# Editing a minibinder against a bacterial TIR domain protein

The surface this binder covers is mostly helical, with nonpolar and aromatic side chains lying among charged ones. It belongs to a bacterial Toll/interleukin-1 receptor (TIR) domain-containing protein, and the binder is a 64-residue design with two helices. Every structure and binding outcome here is predicted rather than measured.

Target sequence: MRHVDWDEIRKECGFREDSENREFEVAISFAGENRKLAKYIASQLELIDVPVFFDEYYESNYLGKAWSKEFERIFVRDSRLVVCILDSNHKDKIWPTFERDCFKKRVPAEDVIPIYLDDTVFVGIPDDIVGIKYKWDDSNPDWQKEVEDKIVFKIWERLE

Starting design: QSPEERRRERIAELREALAELRRRLRELRSSPPSSAAEAARQEEEMQSLFRQLLQALREILALA

## Phenylalanine 50 to tyrosine

Q: What happens when the binder's phenylalanine 50, in helix 2, changes to tyrosine?

A: A large predicted loss. Phe50 nestles against the target's Ile48, Val152, Phe153 and Trp156, whereas the variant cannot be placed reliably. This nonpolar patch probably accommodates an added hydroxyl poorly.

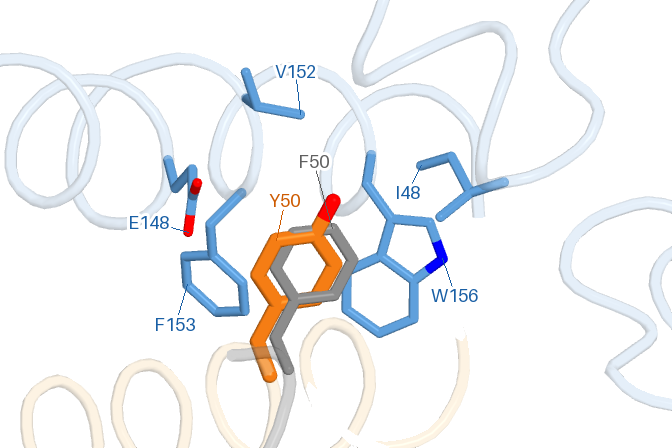
Phenylalanine 50 to tyrosine, with the old side chain gray, the new one orange, and target residues including Ile48, Val152, Phe153 and Trp156 blue. Here and below, any dashes link polar atoms that lie close in one sampled model; the text goes by what most predictions agree on, which may be fewer bonds.

## Glutamine 47 to phenylalanine, leucine 54 to tryptophan

Q: How do these helix 2 edits fare together?

A: The calculation strongly disfavors them. Gln47 hydrogen-bonds to the backbone of the target's Asp149 and touches its Phe153, while Leu54 rests on its Glu148. The variant has no dependable placement. The bulky rings may crowd the interface, but neither can be blamed alone.

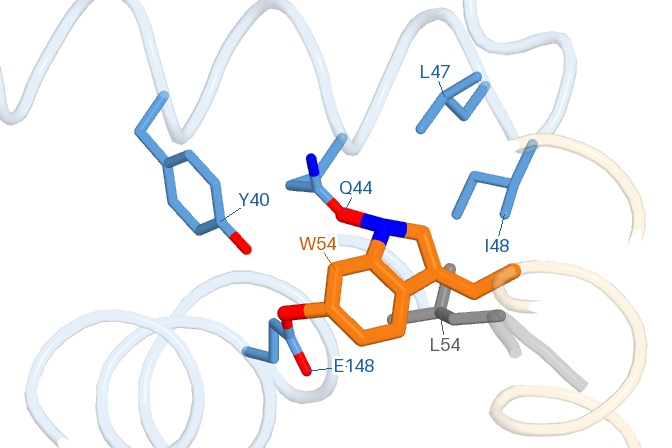
Leucine 54 to tryptophan, with target Leu47, Ile48 and Glu148.

## Arginine 22 to tyrosine

Q: What does tyrosine do at this helix 1 position?

A: It is predicted to boost binding, and the variant becomes the running best. Arg22 touches the target's Glu12 and Cys13, hydrogen-bonding to the Glu12 backbone. Tyr22 lies against the target's Cys13, Gly14, Phe15, Trp156 and Glu160, hydrogen-bonding to Glu160 and the Gly14 and Arg16 backbones. A ring with a polar tip seems to suit this mixed surface.

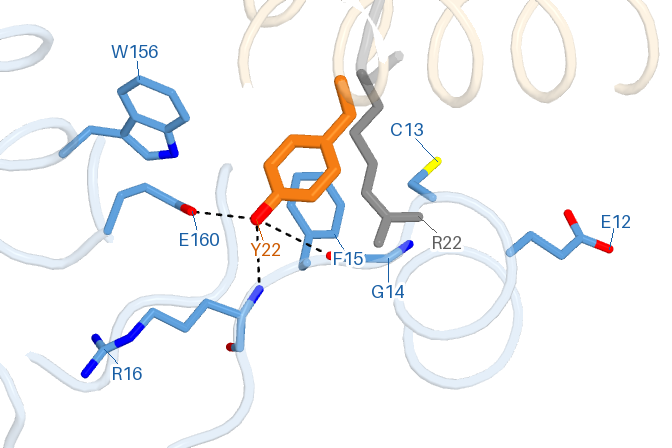
Arginine 22 to tyrosine, with target Cys13, Gly14, Phe15, Trp156 and Glu160.

## Methionine 46 to leucine, phenylalanine 50 to methionine

Q: What follows from these nonpolar swaps in helix 2?

A: Predicted binding falls sharply. Met46 and Phe50 both lean on the target's Phe153, and the variant finds no reliable position. Methionine may be a poor substitute for a flat ring, though Leu46 could also contribute.

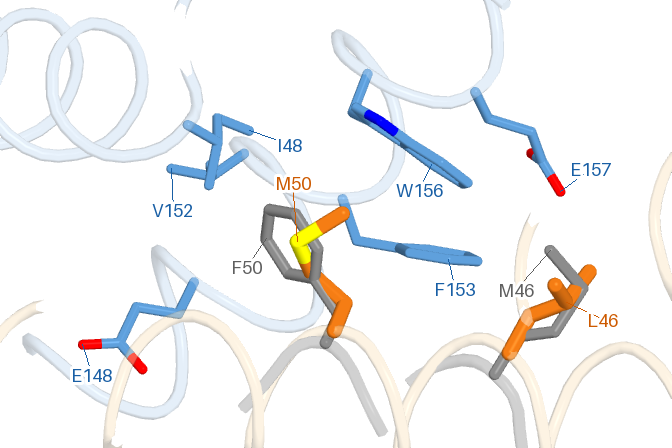
Phenylalanine 50 to methionine and methionine 46 to leucine, with target Val152, Phe153 and Trp156.

## Leucine 61 to glutamine

Q: How does this edit near the end of helix 2 fare?

A: Predicted binding is about unchanged, so Leu61 stays. It grazes the target's Trp6. Gln61 makes fuller contact there, but the binder's Tyr22 loses contact with the target's Phe15 and Trp156, perhaps offsetting that.

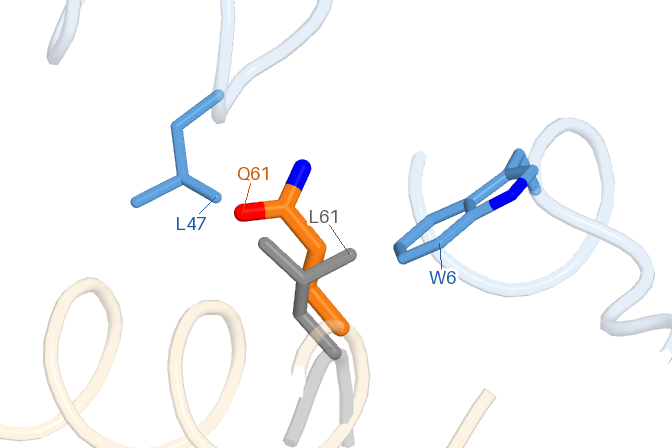
Leucine 61 to glutamine, with target Trp6 and Leu47.

## Phenylalanine 50 to histidine

Q: What happens with histidine at binder position 50?

A: It is predicted to diminish binding greatly, and the variant's placement is uncertain. Histidine is aromatic but smaller and more polar, so it probably replaces Phe50 poorly against the target's Ile48, Val152, Phe153 and Trp156.

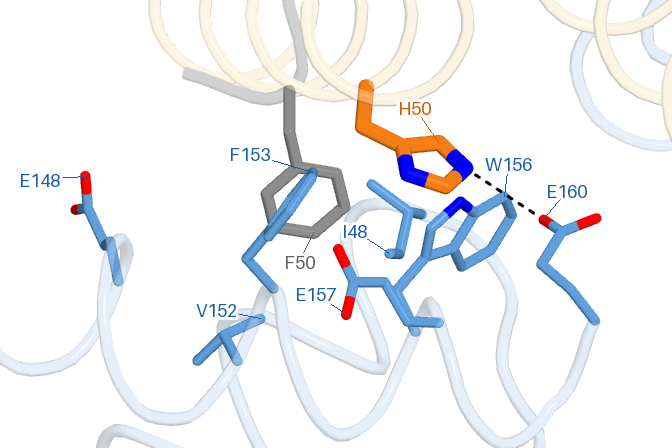
Phenylalanine 50 to histidine, with target Ile48, Val152, Phe153 and Trp156.

## Phenylalanine 50 to arginine

Q: And with arginine there?

A: The result is a large predicted loss, with no trustworthy arrangement of the complex. Burying a charge in the nonpolar patch that Phe50 covers is likely costly.

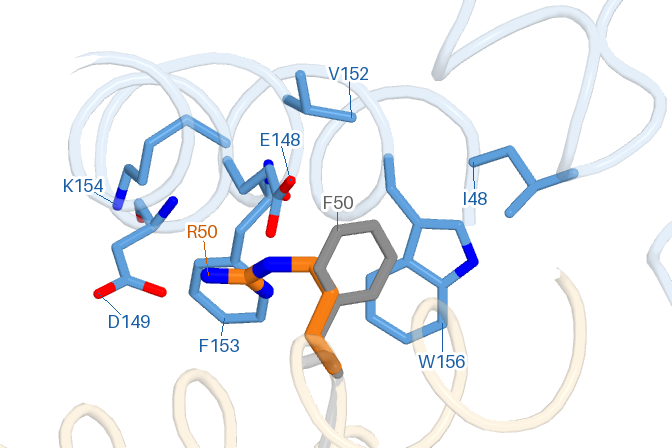
Phenylalanine 50 to arginine, overlaid on the earlier design's pose, with target Ile48, Val152, Phe153 and Trp156.

## Arginine 58 to lysine, alanine 64 to glutamine

Q: What do these edits toward the binder's C-terminus do?

A: They give a predicted gain and join the running best. Lys58, in helix 2, keeps arginine's hydrogen bonds to the target's Tyr40 and Gln44 and its salt bridge with Glu148, adding contact with Leu47. In the tail, Gln64 rests against the target's Arg2, which alanine only brushes. Either closer fit could be responsible.

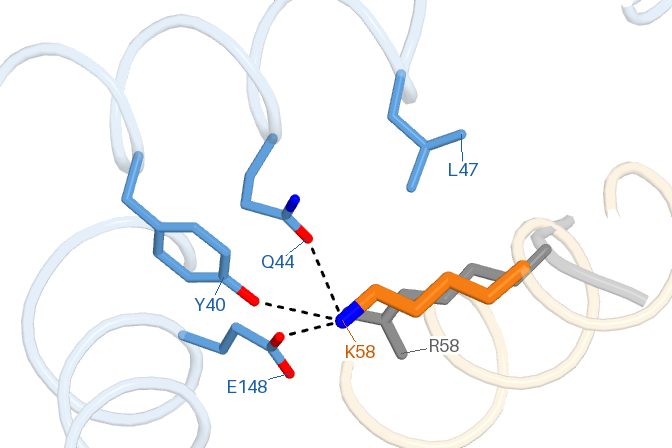
Arginine 58 to lysine, with target Tyr40, Gln44, Leu47 and Glu148.

## Arginine 8 to alanine, glutamate 20 to aspartate, glutamine 47 to isoleucine

Q: How does this combination across both helices compare?

A: The calculation sees little difference, and the edits are dropped. Binder positions 8 and 20 have no lasting target contact before or after. Ile47 lies against the target's Asp149 and Phe153 but gives up glutamine's backbone hydrogen bond, possibly an even trade.

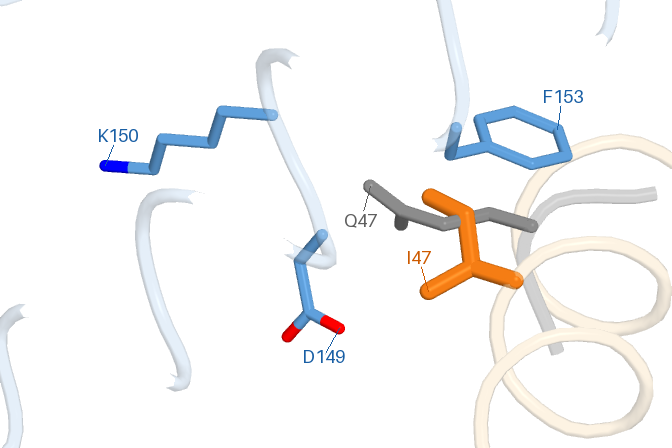
Glutamine 47 to isoleucine, with target Asp149, Lys150 and Phe153.

## Arginine 15 to threonine, glutamine 47 to isoleucine, glutamine 55 to glutamate

Q: What does this combination do?

A: It is favored by the calculation and becomes the running best. In helix 1, Thr15 gives up arginine's faint contacts around the target's Ile9 and Glu12. Ile47 again exchanges a hydrogen bond for packing against the target's Asp149 and Phe153. Position 55 in helix 2, previously out of contact, now puts a like charge near the target's Glu148, which does not explain a gain.

Elsewhere, the binder's Leu18 and Tyr22 reach the target's Val4 and Ile9 respectively, and the binder's Arg23 forms a salt bridge with its Glu12. Helix 1 may be settling differently, but no single edit can be credited.

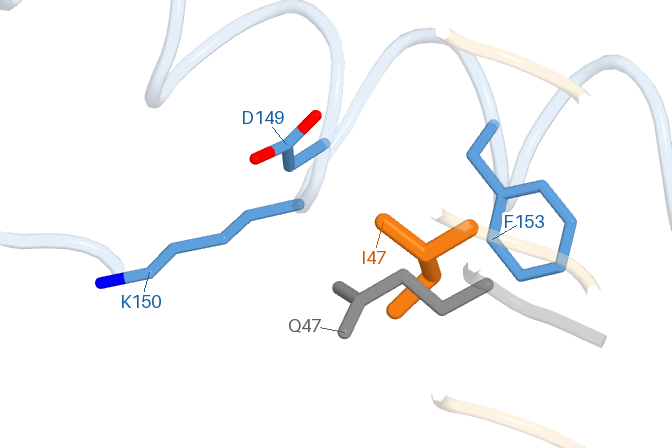
Glutamine 47 to isoleucine, with target Asp149, Lys150 and Phe153.

## Arginine 26 to methionine

Q: What comes of this helix 1 edit?

A: Predicted binding holds level, and Arg26 stays. It hydrogen-bonds to the backbone of the target's Cys13 and lies along Cys13, Gly14 and Phe15. Met26 touches the target's Cys13, Trp156 and Glu160 instead, and the binder's Arg23 loses its salt bridge. New packing may balance the lost polar contacts.

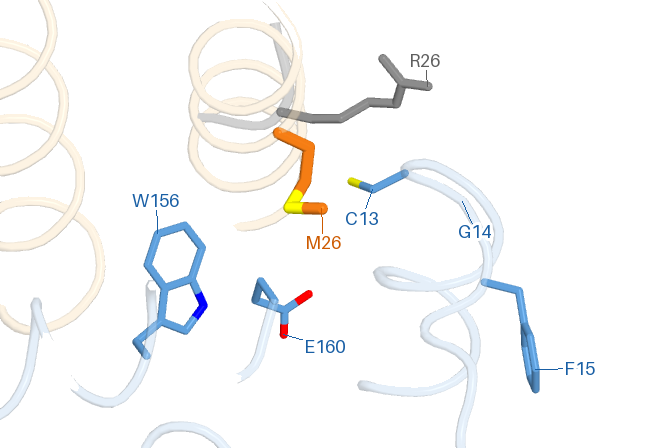
Arginine 26 to methionine, with target Cys13, Gly14, Phe15, Trp156 and Glu160.

## Glutamate 38 to serine

Q: What about this edit early in helix 2?

A: The calculation is essentially indifferent, and the running best stands. Neither side chain makes steady contact with the target, which probably explains the tolerance.

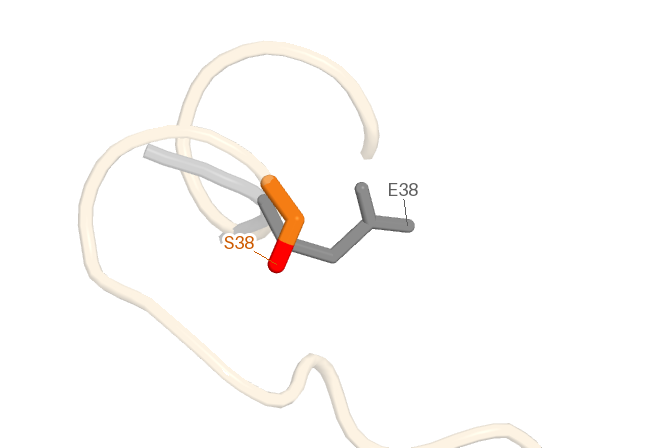
Glutamate 38 to serine, with no target residue close enough to draw.

## Glutamate 45 to arginine, leucine 61 to glutamine

Q: How does this helix 2 pair perform?

A: There is no clear predicted change, and neither edit is kept. Binder position 45 stays off the interface with either charge. Leu61 now rests on the target's Met1, while Gln61 only skims its Leu47, suggesting that the Met1 contact matters little.

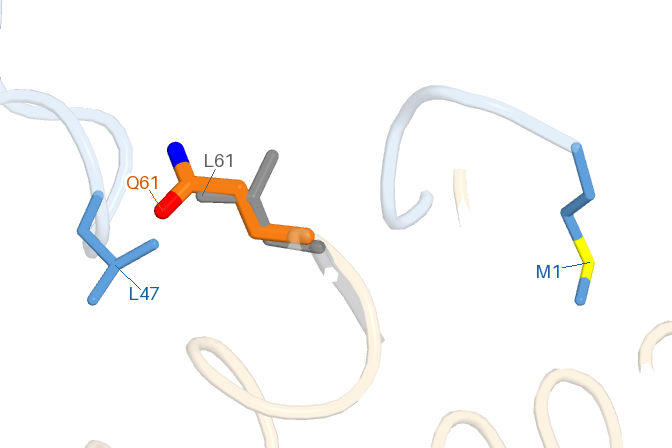
Leucine 61 to glutamine, with target Met1 and Leu47.

## Glutamine 1 to proline, arginine 26 to methionine, leucine 61 to glutamine

Q: What happens when these edits are combined?

A: The variant is predicted to bind about as well as the running best, which remains. The binder's first residue stays clear of the target. Met26 again trades a backbone hydrogen bond for contact with the target's Trp156 and Glu160, and Gln61 leaves the target's Met1 to brush its Leu47.

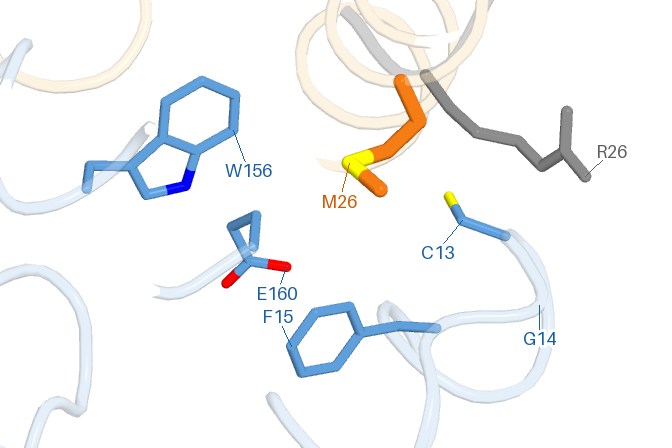
Arginine 26 to methionine, with target Cys13, Trp156 and Glu160.

## Glutamate 4 to alanine, alanine 19 to valine

Q: What do these helix 1 edits do?

A: They make little predicted difference and are set aside. Binder position 4 has no regular target contact either way. Ala19 grazes the target's Ile9 and Cys13; the larger Val19 sits against Ile9, apparently adding little.

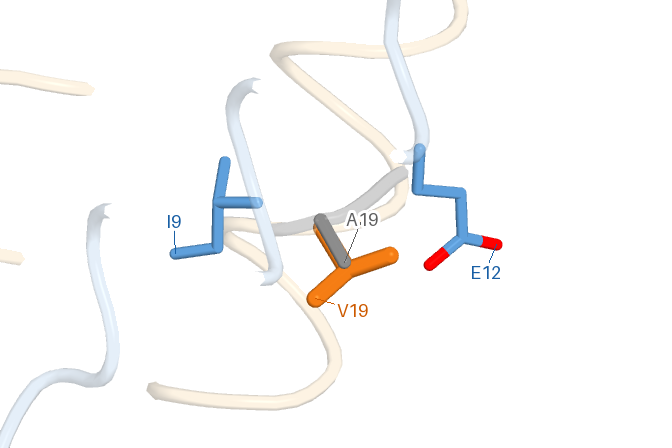
Alanine 19 to valine, with target Ile9 and Glu12.

## Alanine 19 to threonine

Q: How does threonine fare at binder position 19?

A: It is about neutral in the calculation, so alanine stays. Thr19 meets the target's Glu12 in place of alanine's light contacts, and the binder's Arg26 gains a hydrogen bond to the target's Gly14 backbone, without evident benefit.

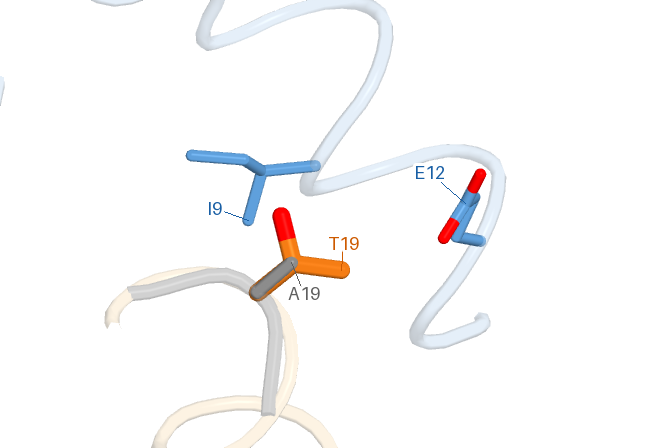
Alanine 19 to threonine, with target Ile9 and Glu12.

## Alanine 19 to valine, glutamate 27 to glutamine

Q: What results from this helix 1 pairing?

A: Predicted binding is much the same, and neither edit is carried forward. Val19 touches the target's Glu12 this time, while binder position 27 stays out of contact. Position 19 seems to be a tolerant edge site.

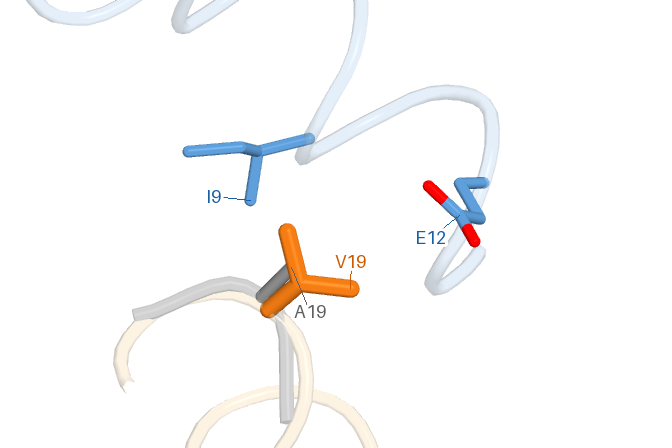
Alanine 19 to valine, with target Ile9 and Glu12.

## What this target wants from a binder

The overall best design carries Thr15, Tyr22, Ile47, Glu55, Lys58 and Gln64. It shows a large predicted gain over the start, with a confidently modelled interface.

Final design: QSPEERRRERIAELTEALAELYRRLRELRSSPPSSAAEAARQEEEMISLFRQLLEALKEILALQ

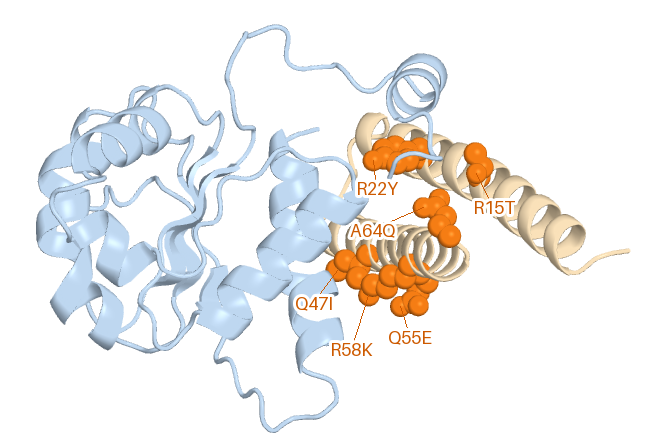
The final complex, with the target pale blue, the binder pale orange, and side chains that differ from the start as orange spheres.

The predictions favor phenylalanine at binder position 50, against the target's Ile48, Val152, Phe153 and Trp156, with the binder's Met46 and Ile47 also covering Phe153. They favor tyrosine over arginine at 22, where the ring ends up against the target's Trp6, Ile9, Cys13 and Phe15. The binder's Leu18, Leu25 and Leu57 supply further nonpolar contact.

Around this core, the favored design pairs opposite charges: binder Arg23 with target Glu12, binder Glu43 with target Lys154, and binder Arg51 and Lys58 with target Glu148. None of these pairings is tested in isolation.

Binder positions 19, 26, 38 and 61 tolerate the replacements tried, without predicted gain. The calculations argue against tyrosine, histidine or arginine at 50, against Leu46 with Met50, and against the bulky pairing of Phe47 with Trp54.